# Side-chain replacements in a minibinder against Dictyoglomus ClpC

The target is a sequence from the putative ATP-binding subunit ClpC of the Dictyoglomus ATP-dependent Clp protease: MKTLKFRSESIISSAEELVLSFSSPSMDAEHLLLSIINDKNNGACKILKKIGIDLGRIKAELERELKAQKTNQYDLSPISQKVFKILDYAQSFAKEMGKEIIDAEHLLLGILKESTSFASKLLLDNGVSIEKVLKEIKS

The starting design is an 88-residue minibinder: MKKKTKKVGDWEVTALIDEETGAQYLFATREENGITYRLAIDPNTGVIYVEIKSKDEIKIILIDEKEALEFLGISDEEYDEIMSILDL

Predicted complex (target, then binder):
């Protein structure tokens, strides 16, 4: 049994709202990243801005990708296998940093470590790497 | 995509079936004292996770099927009835 802990007003809750809003068939890495960007006042957004990322452009590309997906007519959608891997990686990053609660910067690192999603490829193509993110967290 | 719903005791059960691929997903949701419990099931692999939402925090528990049923207090009979939604 492995327990992942998030704040009640968390990136995960906002991602679930995005899944419903886009009528997505599952919660994917794109919802996590879009949720991070929409929250604005989190450690991940601060890091992305310091790296020099145009968050508005990333947001637009994520929204275009999510709108192109097959729609789900139901008010529930499963969490994808990629997101499970992302959450597991994020917990490992949080533990390495002495944290029990998974926050936005850990989710960002988890997305990058999973590496196969549209969201991770979009970040990499824009110059975001695990090494740059870790450097900013430790500085 | 086809949706089925059913109530099993206090659990609201939802099955989603992709008619093109045959993929199936089940959710059982219960609310008690302001806390929401959601059991997510892939019929081919069993329980995927348990989600617990409270006012202060959200927990996602990666857990096997037997442990999840024991943790949530779901009897074998209730679980059989939850899973029977796929036969409808």
């Amino acid at each position: 049994m492995k327990t992942l802990k998030f704040r009640s007003e968390s990136i995960i809750s906002s991602a679930e709202e995005l899944v419903l809003s886009f009528s997505s068939p599952s919660m994917d890495a794109e919802h996590l990243l879009l949720s991070i960007i929409n929250d604005k006042n989190n450690g991940a957004c601060k890091i992305l801005k310091k790296i020099g990322i145009d968050l508005g452009r990333i947001k637009a590309e994520l929204e275009r990708e999510l709108k192109a997906q097959k729609t789900n007519q139901y008010d529930l959608s499963p969490i994808s296998q990629k997101v499970f891997k992302i959450l597991d990686y994020a917990q490992s990053f949080a533990k390495e940093m002495g944290k029990e609660i998974i926050d936005a910067e850990h989710l960002l690192l988890g997305i990058l470590k999973e590496s196969t999603s549209f969201a991770s490829k979009l970040l990499l193509d824009n110059g975001v790497s695990i090494e740059k993110v870790l450097k900013e967290i430790k500085s | 995509m086809k949706k089925k719903t059913k109530k099993v005791g206090d659990w609201e059960v939802t099955a989603l079936i992709d008619e093109e691929t045959g993929a199936q997903y089940l959710f059982a949701t219960r609310e008690e004292n302001g806390i929401t419990y959601r059991l997510a099931i892939d019929p081919n692999t069993g329980v995927i996770y348990v989600e617990i939402k409270s006012k202060d925090e959200i927990k996602i528990i990666l857990i096997d099927e037997k442990e999840a049923l024991e943790f949530l207090g779901i009897s074998d009979e209730e679980y059989d009835e939850i899973m029977s939604i796929l036969d409808l």

The site includes the target's N-terminal strand (Leu4 to Arg7), its loop from Thr71 to Ile79, and helical residues such as Glu16 and Phe84. The starting binder pairs its sixth strand with the target strand through backbone hydrogen bonds, while side chains from its other strands cover the loop. All structures and effects described here are computed, with each predicted complex assessed at its interface, and none is measured.

## 1. Binder positions 25, 51 and 62

Replacing tyrosine 25 to asparagine, glutamate 51 to glutamine and leucine 62 to proline is predicted to improve binding. Glu51 lies near the like-charged target Glu16, whereas neutral Gln51 hydrogen bonds to it, plausibly relieving repulsion. Asn25 still touches target Pro78. Pro62, lacking an amide hydrogen, loses the backbone bond to target Lys2 but stays against Phe84, which binder Ile60 now also reaches. The individual contributions are unresolved, and all three replacements enter the current lead.

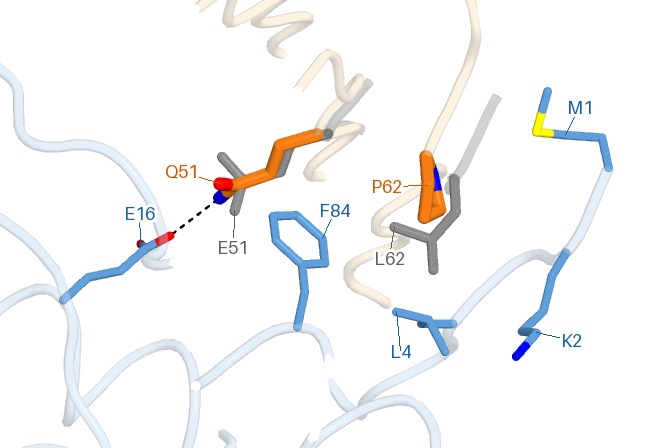
Leucine 62 to proline and glutamate 51 to glutamine near target Lys2, Glu16 and Phe84, with old side chains gray, new ones orange and target residues blue. Dashes in these pictures mark polar contacts in a single prediction; some don't hold up in repeat predictions, and the text doesn't count them.

## 2. Binder positions 3, 63 and 67

The mutant combining lysine 3 to arginine, isoleucine 63 to phenylalanine and glutamate 67 to leucine scores below the current lead. Arg3 preserves the salt bridge to target Asp75, and Phe63 remains against Met1. Helix residue 67 loses its contact with Met1, a possible but unisolated cause.

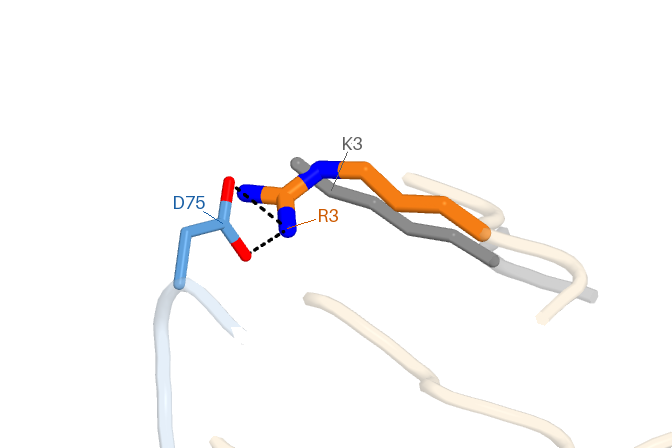
Lysine 3 to arginine beside target Asp75.

## 3. Binder position 64

Changing aspartate 64 to serine is predicted to be strongly deleterious, and the complex can no longer be modelled reliably. This loop aspartate has no persistent target contact, so the interface offers no explanation. It may support the binder's own structure.

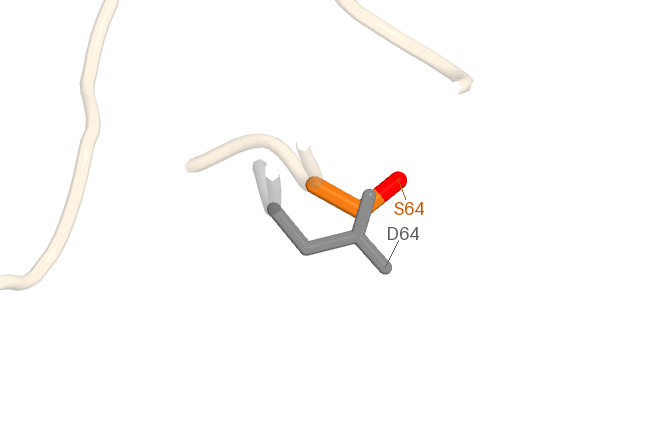
Aspartate 64 to serine, with no target residue near enough to draw.

## 4. Binder positions 30, 60 and 62

With arginine 30 to lysine, isoleucine 60 to leucine and proline 62 to leucine, the modelled interaction gets much weaker. Residue 30 makes no steady target contact in either form. Leu62 recovers the backbone bond to target Lys2, but Leu60 loses side-chain contact with Leu4 and Phe84, retaining Phe6. The restored bond may be too little to offset poorer hydrophobic packing.

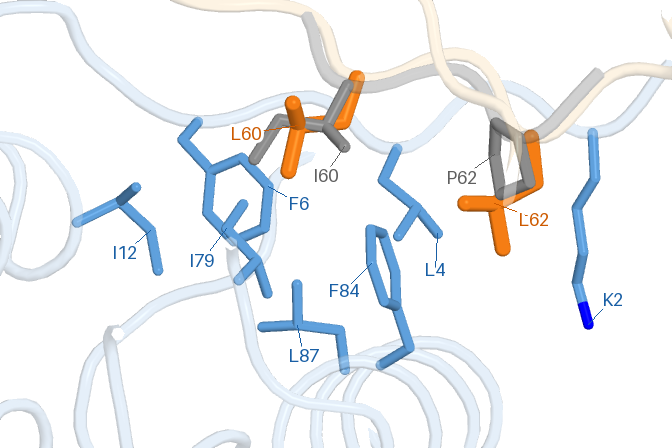
Isoleucine 60 to leucine and proline 62 to leucine near target Lys2, Leu4, Phe6 and Phe84.

## 5. Binder positions 58, 59 and 60

Together, isoleucine 58 to glutamate, lysine 59 to leucine and isoleucine 60 to valine are predicted to impair binding severely. No dependable binding mode emerges. In the current lead, the two isoleucines pair with the backbone of target Phe6 and Leu4 and pack against those residues, while Lys59 touches Thr3. Adding charge and removing bulk on this greasy face probably undermines the strand pairing.

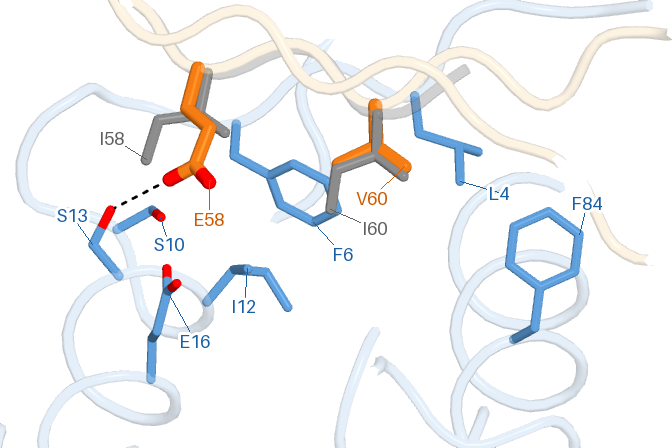
Isoleucine 58 to glutamate and isoleucine 60 to valine near target Leu4, Phe6, Glu16 and Phe84.

## 6. Binder positions 56 and 57

The mutant carrying aspartate 56 to tyrosine and glutamate 57 to glutamine is expected to be a far weaker binder. Its placement on the target is uncertain. Asp56 normally bonds backbone to backbone with target Ser8, while Glu57 only grazes Lys5 through Ser8. Aspartate often stabilizes turns, so its loss could distort the loop entering the pairing strand.

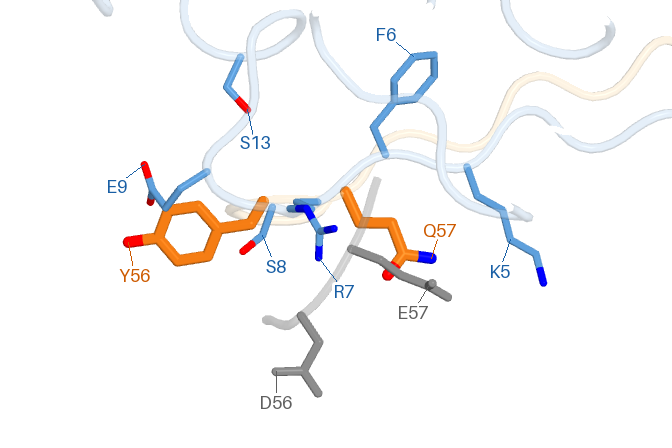
Aspartate 56 to tyrosine and glutamate 57 to glutamine, superimposed on the earlier pose near target Lys5, Arg7 and Ser8.

## 7. Binder positions 27 and 38

Phenylalanine 27 to valine with arginine 38 to valine weakens the modelled interaction. The Phe27 ring spans target Leu76, Ser77 and Pro78, but valine reaches only Leu76. Residue 38 is marginal to Leu76 in both forms, making reduced coverage by residue 27 the likelier cause.

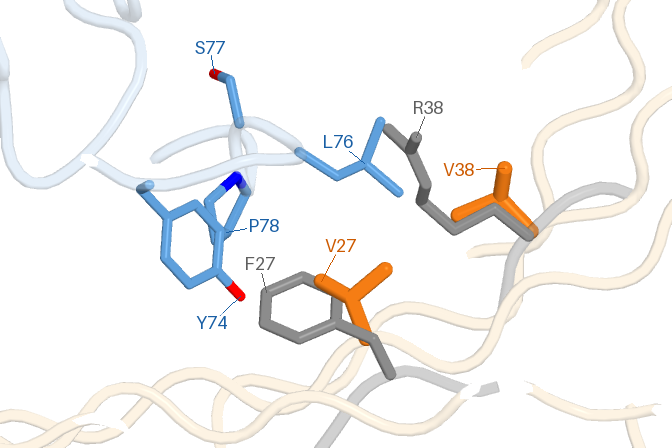
Phenylalanine 27 to valine and arginine 38 to valine beside target Leu76, Ser77 and Pro78.

## 8. Binder positions 57, 60 and 61

Combining glutamate 57 to leucine, isoleucine 60 to valine and isoleucine 61 to glutamate gives a mutant that scores far below the current lead. The prediction settles on no trustworthy complex. Glu57 is peripheral, but Ile60 packs against target Leu4, Phe6 and Phe84, and Ile61 against Met1 and Thr3. Nonpolar contact on both faces of the strand may therefore suffer.

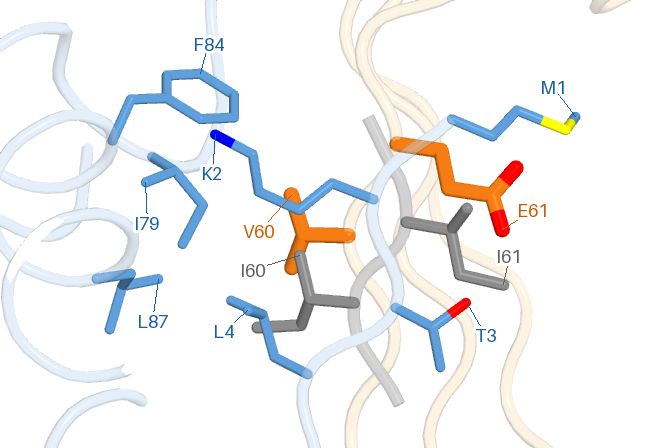
Isoleucine 60 to valine and isoleucine 61 to glutamate near target Met1, Thr3, Leu4 and Phe84.

## 9. Binder position 60

Alone, isoleucine 60 to leucine is predicted to be deleterious. The backbone bond to target Leu4 survives, as does packing against Leu4 and Phe6, but the side chain exchanges Phe84 for Ile79. Binder Val47 also loses Phe84. In this background, leucine's different branching appears to leave that ring less well covered.

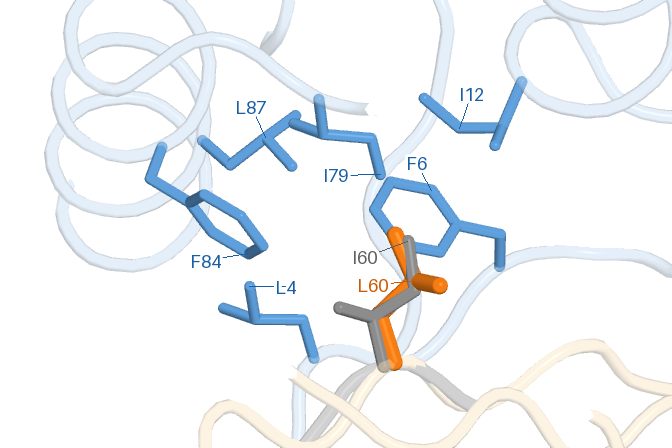
Isoleucine 60 to leucine among target Leu4, Phe6, Ile79 and Phe84.

## 10. Binder positions 56 and 62

Aspartate 56 to serine plus proline 62 to glycine is predicted to impair binding greatly, leaving the docking unresolved. These positions flank the pairing strand, with Asp56 bonded to target Ser8 and Pro62 resting on Phe84. Glycine removes that packing side chain and adds flexibility, although either replacement could be responsible.

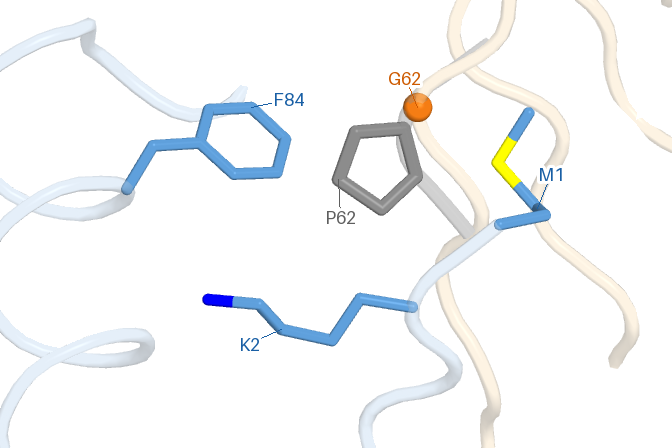
Proline 62 to glycine, overlaid on the earlier pose near target Met1, Lys2 and Phe84.

## 11. Binder position 16

With leucine 16 to glutamine, the modelled interaction gets stronger. Leucine packs against target Tyr74, whereas glutamine lies against Asp75 and hydrogen bonds to the backbone of Asp75 and Leu76. Its amide seems well suited to the loop's exposed peptide groups. Nearby, binder Met1 gains contact with target Gln73, Lys3 packs against Asp75, and Asp18 bonds to Asn72. Gln16 joins the current lead.

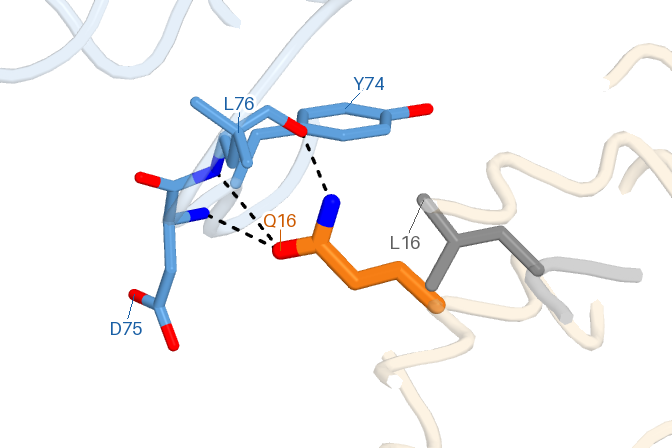
Leucine 16 to glutamine beside target Tyr74, Asp75 and Leu76.

## 12. Binder position 16

Changing glutamine 16 to valine yields what is expected to be a weaker binder. Valine returns to packing on target Tyr74 and cannot form the side-chain hydrogen bonds, and binder Arg38 loses contact with Leu76. Both aliphatic residues tested here trail glutamine, supporting a preference for polar recognition of the loop.

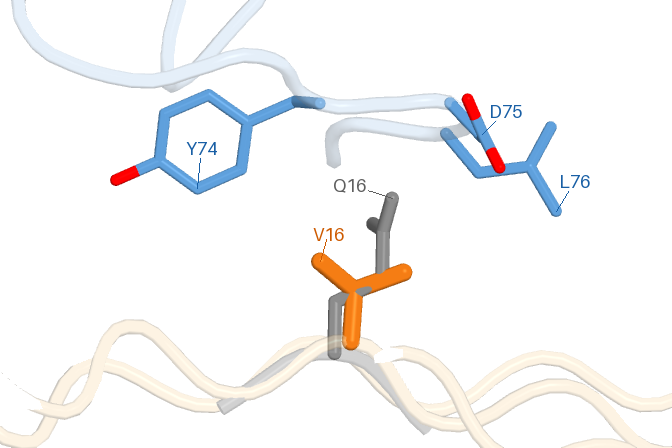
Glutamine 16 to valine next to target Tyr74, Asp75 and Leu76.

## 13. Binder positions 49, 57 and 60

The combination of tyrosine 49 to tryptophan, glutamate 57 to alanine and isoleucine 60 to tyrosine is predicted to be highly deleterious. No credible arrangement of the partners is found. Tyr49 normally bonds to the backbone of target Ile79 and packs on Pro78, Ile79 and Phe84. Ile60 shares Ile79 and Phe84, so enlarging both residues may overcrowd this patch, while residue 57 has little contact to lose.

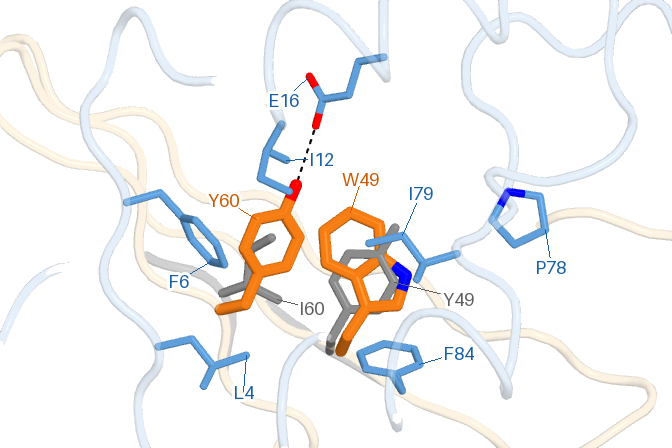
Isoleucine 60 to tyrosine and tyrosine 49 to tryptophan near target Phe6, Pro78, Ile79 and Phe84.

## 14. Binder positions 27 and 59

Phenylalanine 27 to lysine with lysine 59 to leucine scores below the current lead. Leu59 maintains contact with target Thr3 and Lys5, but Lys27 keeps only Leu76, giving up Ser77 and Pro78. Binder Thr14 and Gln16 gain contact with Leu76, while Arg38 loses it, Lys3 stops packing on Asp75 and Asp18 loses its bond to Asn72. Removing the ring seems to unsettle the fit around the loop.

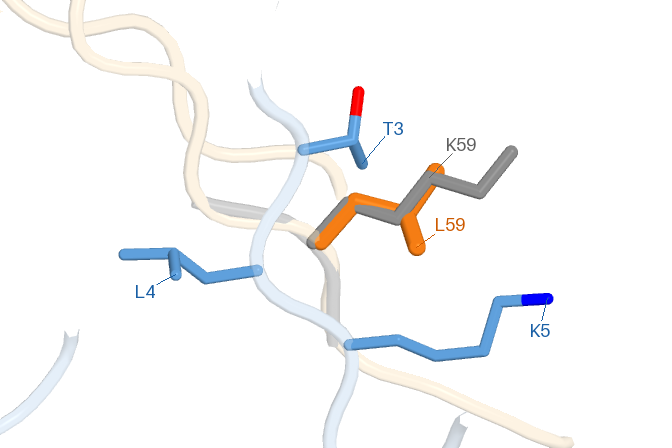
Lysine 59 to leucine beside target Thr3, Leu4 and Lys5.

## 15. Binder positions 47 and 59

Pairing valine 47 to phenylalanine with lysine 59 to leucine is predicted to be beneficial. Val47 has no stable target contact in the current lead, whereas Phe47 reaches the helix at Gln81 and Phe84, plausibly filling unused space. Leu59 keeps its partners and removes a positive charge near target Lys5. Binder Lys53 gains a salt bridge to Glu16, while Met1 loses target Gln73 and Pro62 loses Leu4. Both replacements are carried forward, their separate effects unknown.

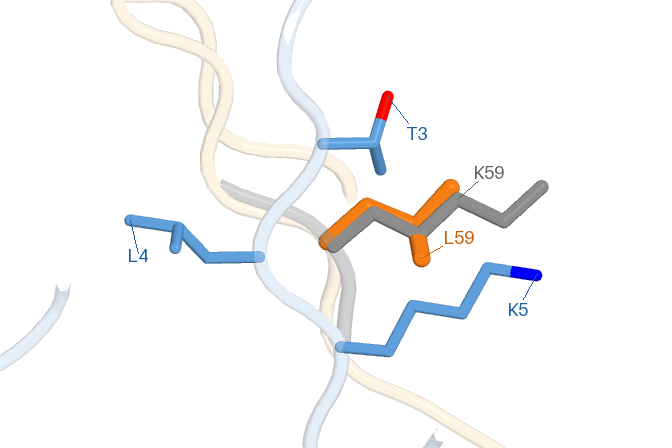
Lysine 59 to leucine alongside target Thr3, Leu4 and Lys5.

## 16. Binder position 27

On its own, phenylalanine 27 to leucine makes the modelled interaction much weaker. Like valine and lysine, leucine touches target Leu76 but misses Ser77 and Pro78. A new salt bridge between binder Arg38 and target Glu16 does not compensate. The loop apparently needs the broad ring rather than hydrophobicity alone.

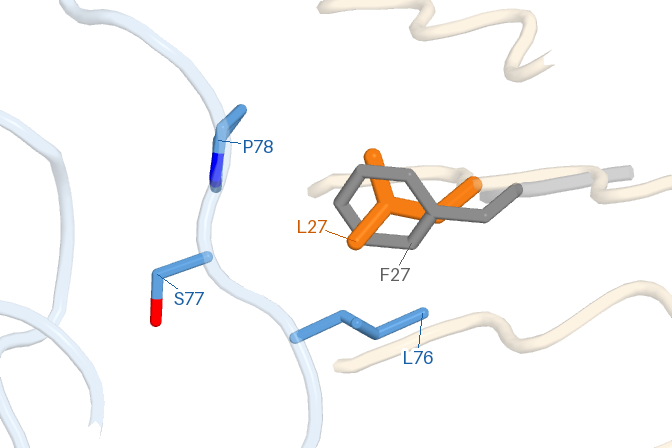
Phenylalanine 27 to leucine against target Leu76, Ser77 and Pro78.

## 17. Binder positions 25 and 49

The mutant with asparagine 25 to lysine and tyrosine 49 to leucine is expected to be a much weaker binder. Its bound position cannot be established. Both original residues touch target Pro78, and leucine lacks the ring and hydroxyl with which Tyr49 covers Phe84 and bonds to Ile79. That loss is a plausible cause, though Lys25 may contribute.

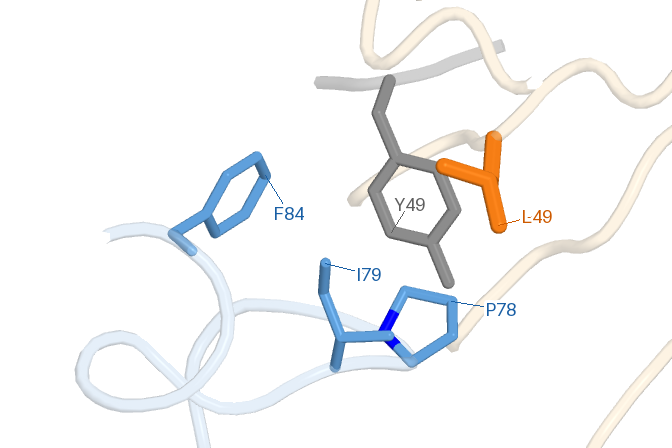
Tyrosine 49 to leucine near target Pro78, Ile79 and Phe84.

## 18. Binder position 57

Glutamate 57 to threonine is predicted to be roughly neutral. Threonine packs against target Lys5, where glutamate only brushes Phe6, Arg7 and Ser8. The added contact seems to matter little, and the current lead retains Glu57.

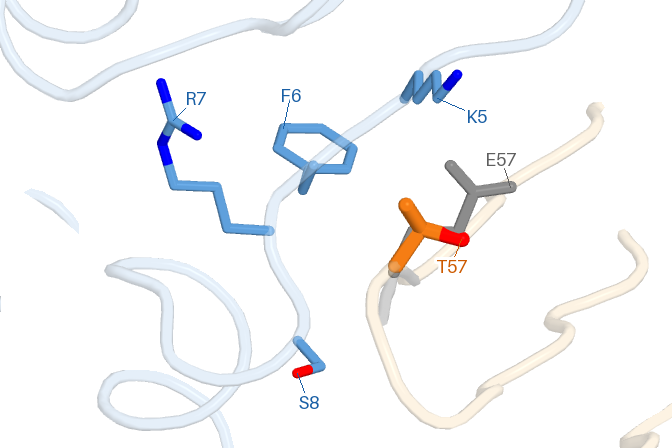
Glutamate 57 to threonine beside target Lys5, Phe6, Arg7 and Ser8.

## 19. Binder positions 14 and 60

Threonine 14 to isoleucine with isoleucine 60 to leucine scores above the current lead. Residue 14 has no sustained target contact in either form. Leu60 now preserves the backbone bond to target Leu4 and all of isoleucine's packing against Leu4, Phe6, Ile79 and Phe84, unlike in mutants 4 and 9. The contacts do not explain the gain, though Ile14 or the earlier Phe47 may alter how leucine fits. Both replacements are kept.

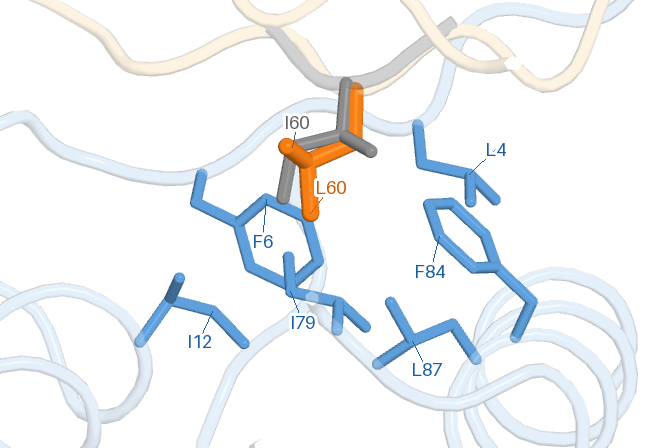
Isoleucine 60 to leucine amid target Leu4, Phe6, Ile79 and Phe84.

## Final design and preferences of the target

Mutant 19 is the best design overall: MKKKTKKVGDWEVIAQIDEETGAQNLFATREENGITYRLAIDPNTGFIYVQIKSKDEILLIPIDEKEALEFLGISDEEYDEIMSILDL

It carries Ile14, Gln16, Asn25, Phe47, Gln51, Leu59, Leu60 and Pro62. Its interface is modelled with confidence, and it is expected to be a far stronger binder than the starting design.

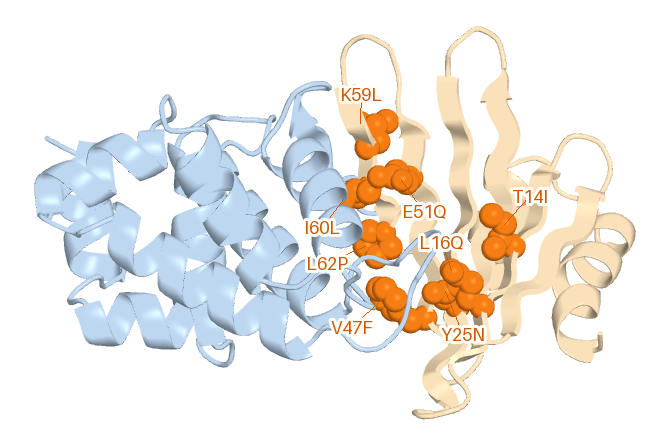
The final complex, with the target pale blue, the binder pale orange and side chains that differ from the start as orange spheres.

The predictions favor a binder strand paired with target Leu4, Phe6 and Ser8, with nonpolar side chains at binder positions 58 to 61. Position 60 suits isoleucine or leucine, depending on its surroundings, and shares target Phe84 with binder Phe47, Tyr49 and Pro62. Along the target loop, the models prefer an aromatic ring at position 27 over Leu76 to Pro78, a glutamine at 16 bonding to the backbone, and a tyrosine at 49 bonding to Ile79. Target Glu16 is accommodated by neutral Gln51 and positive Lys53 in place of a nearby acid.

The predictions argue against nonaromatic residues at 27, aliphatic residues at 16 and serine in place of Asp64. On the less direct evidence of combined replacements, they also disfavor acids at 58 or 61, valine or tyrosine at 60, glycine at 62, and replacing Tyr49 or Asp56.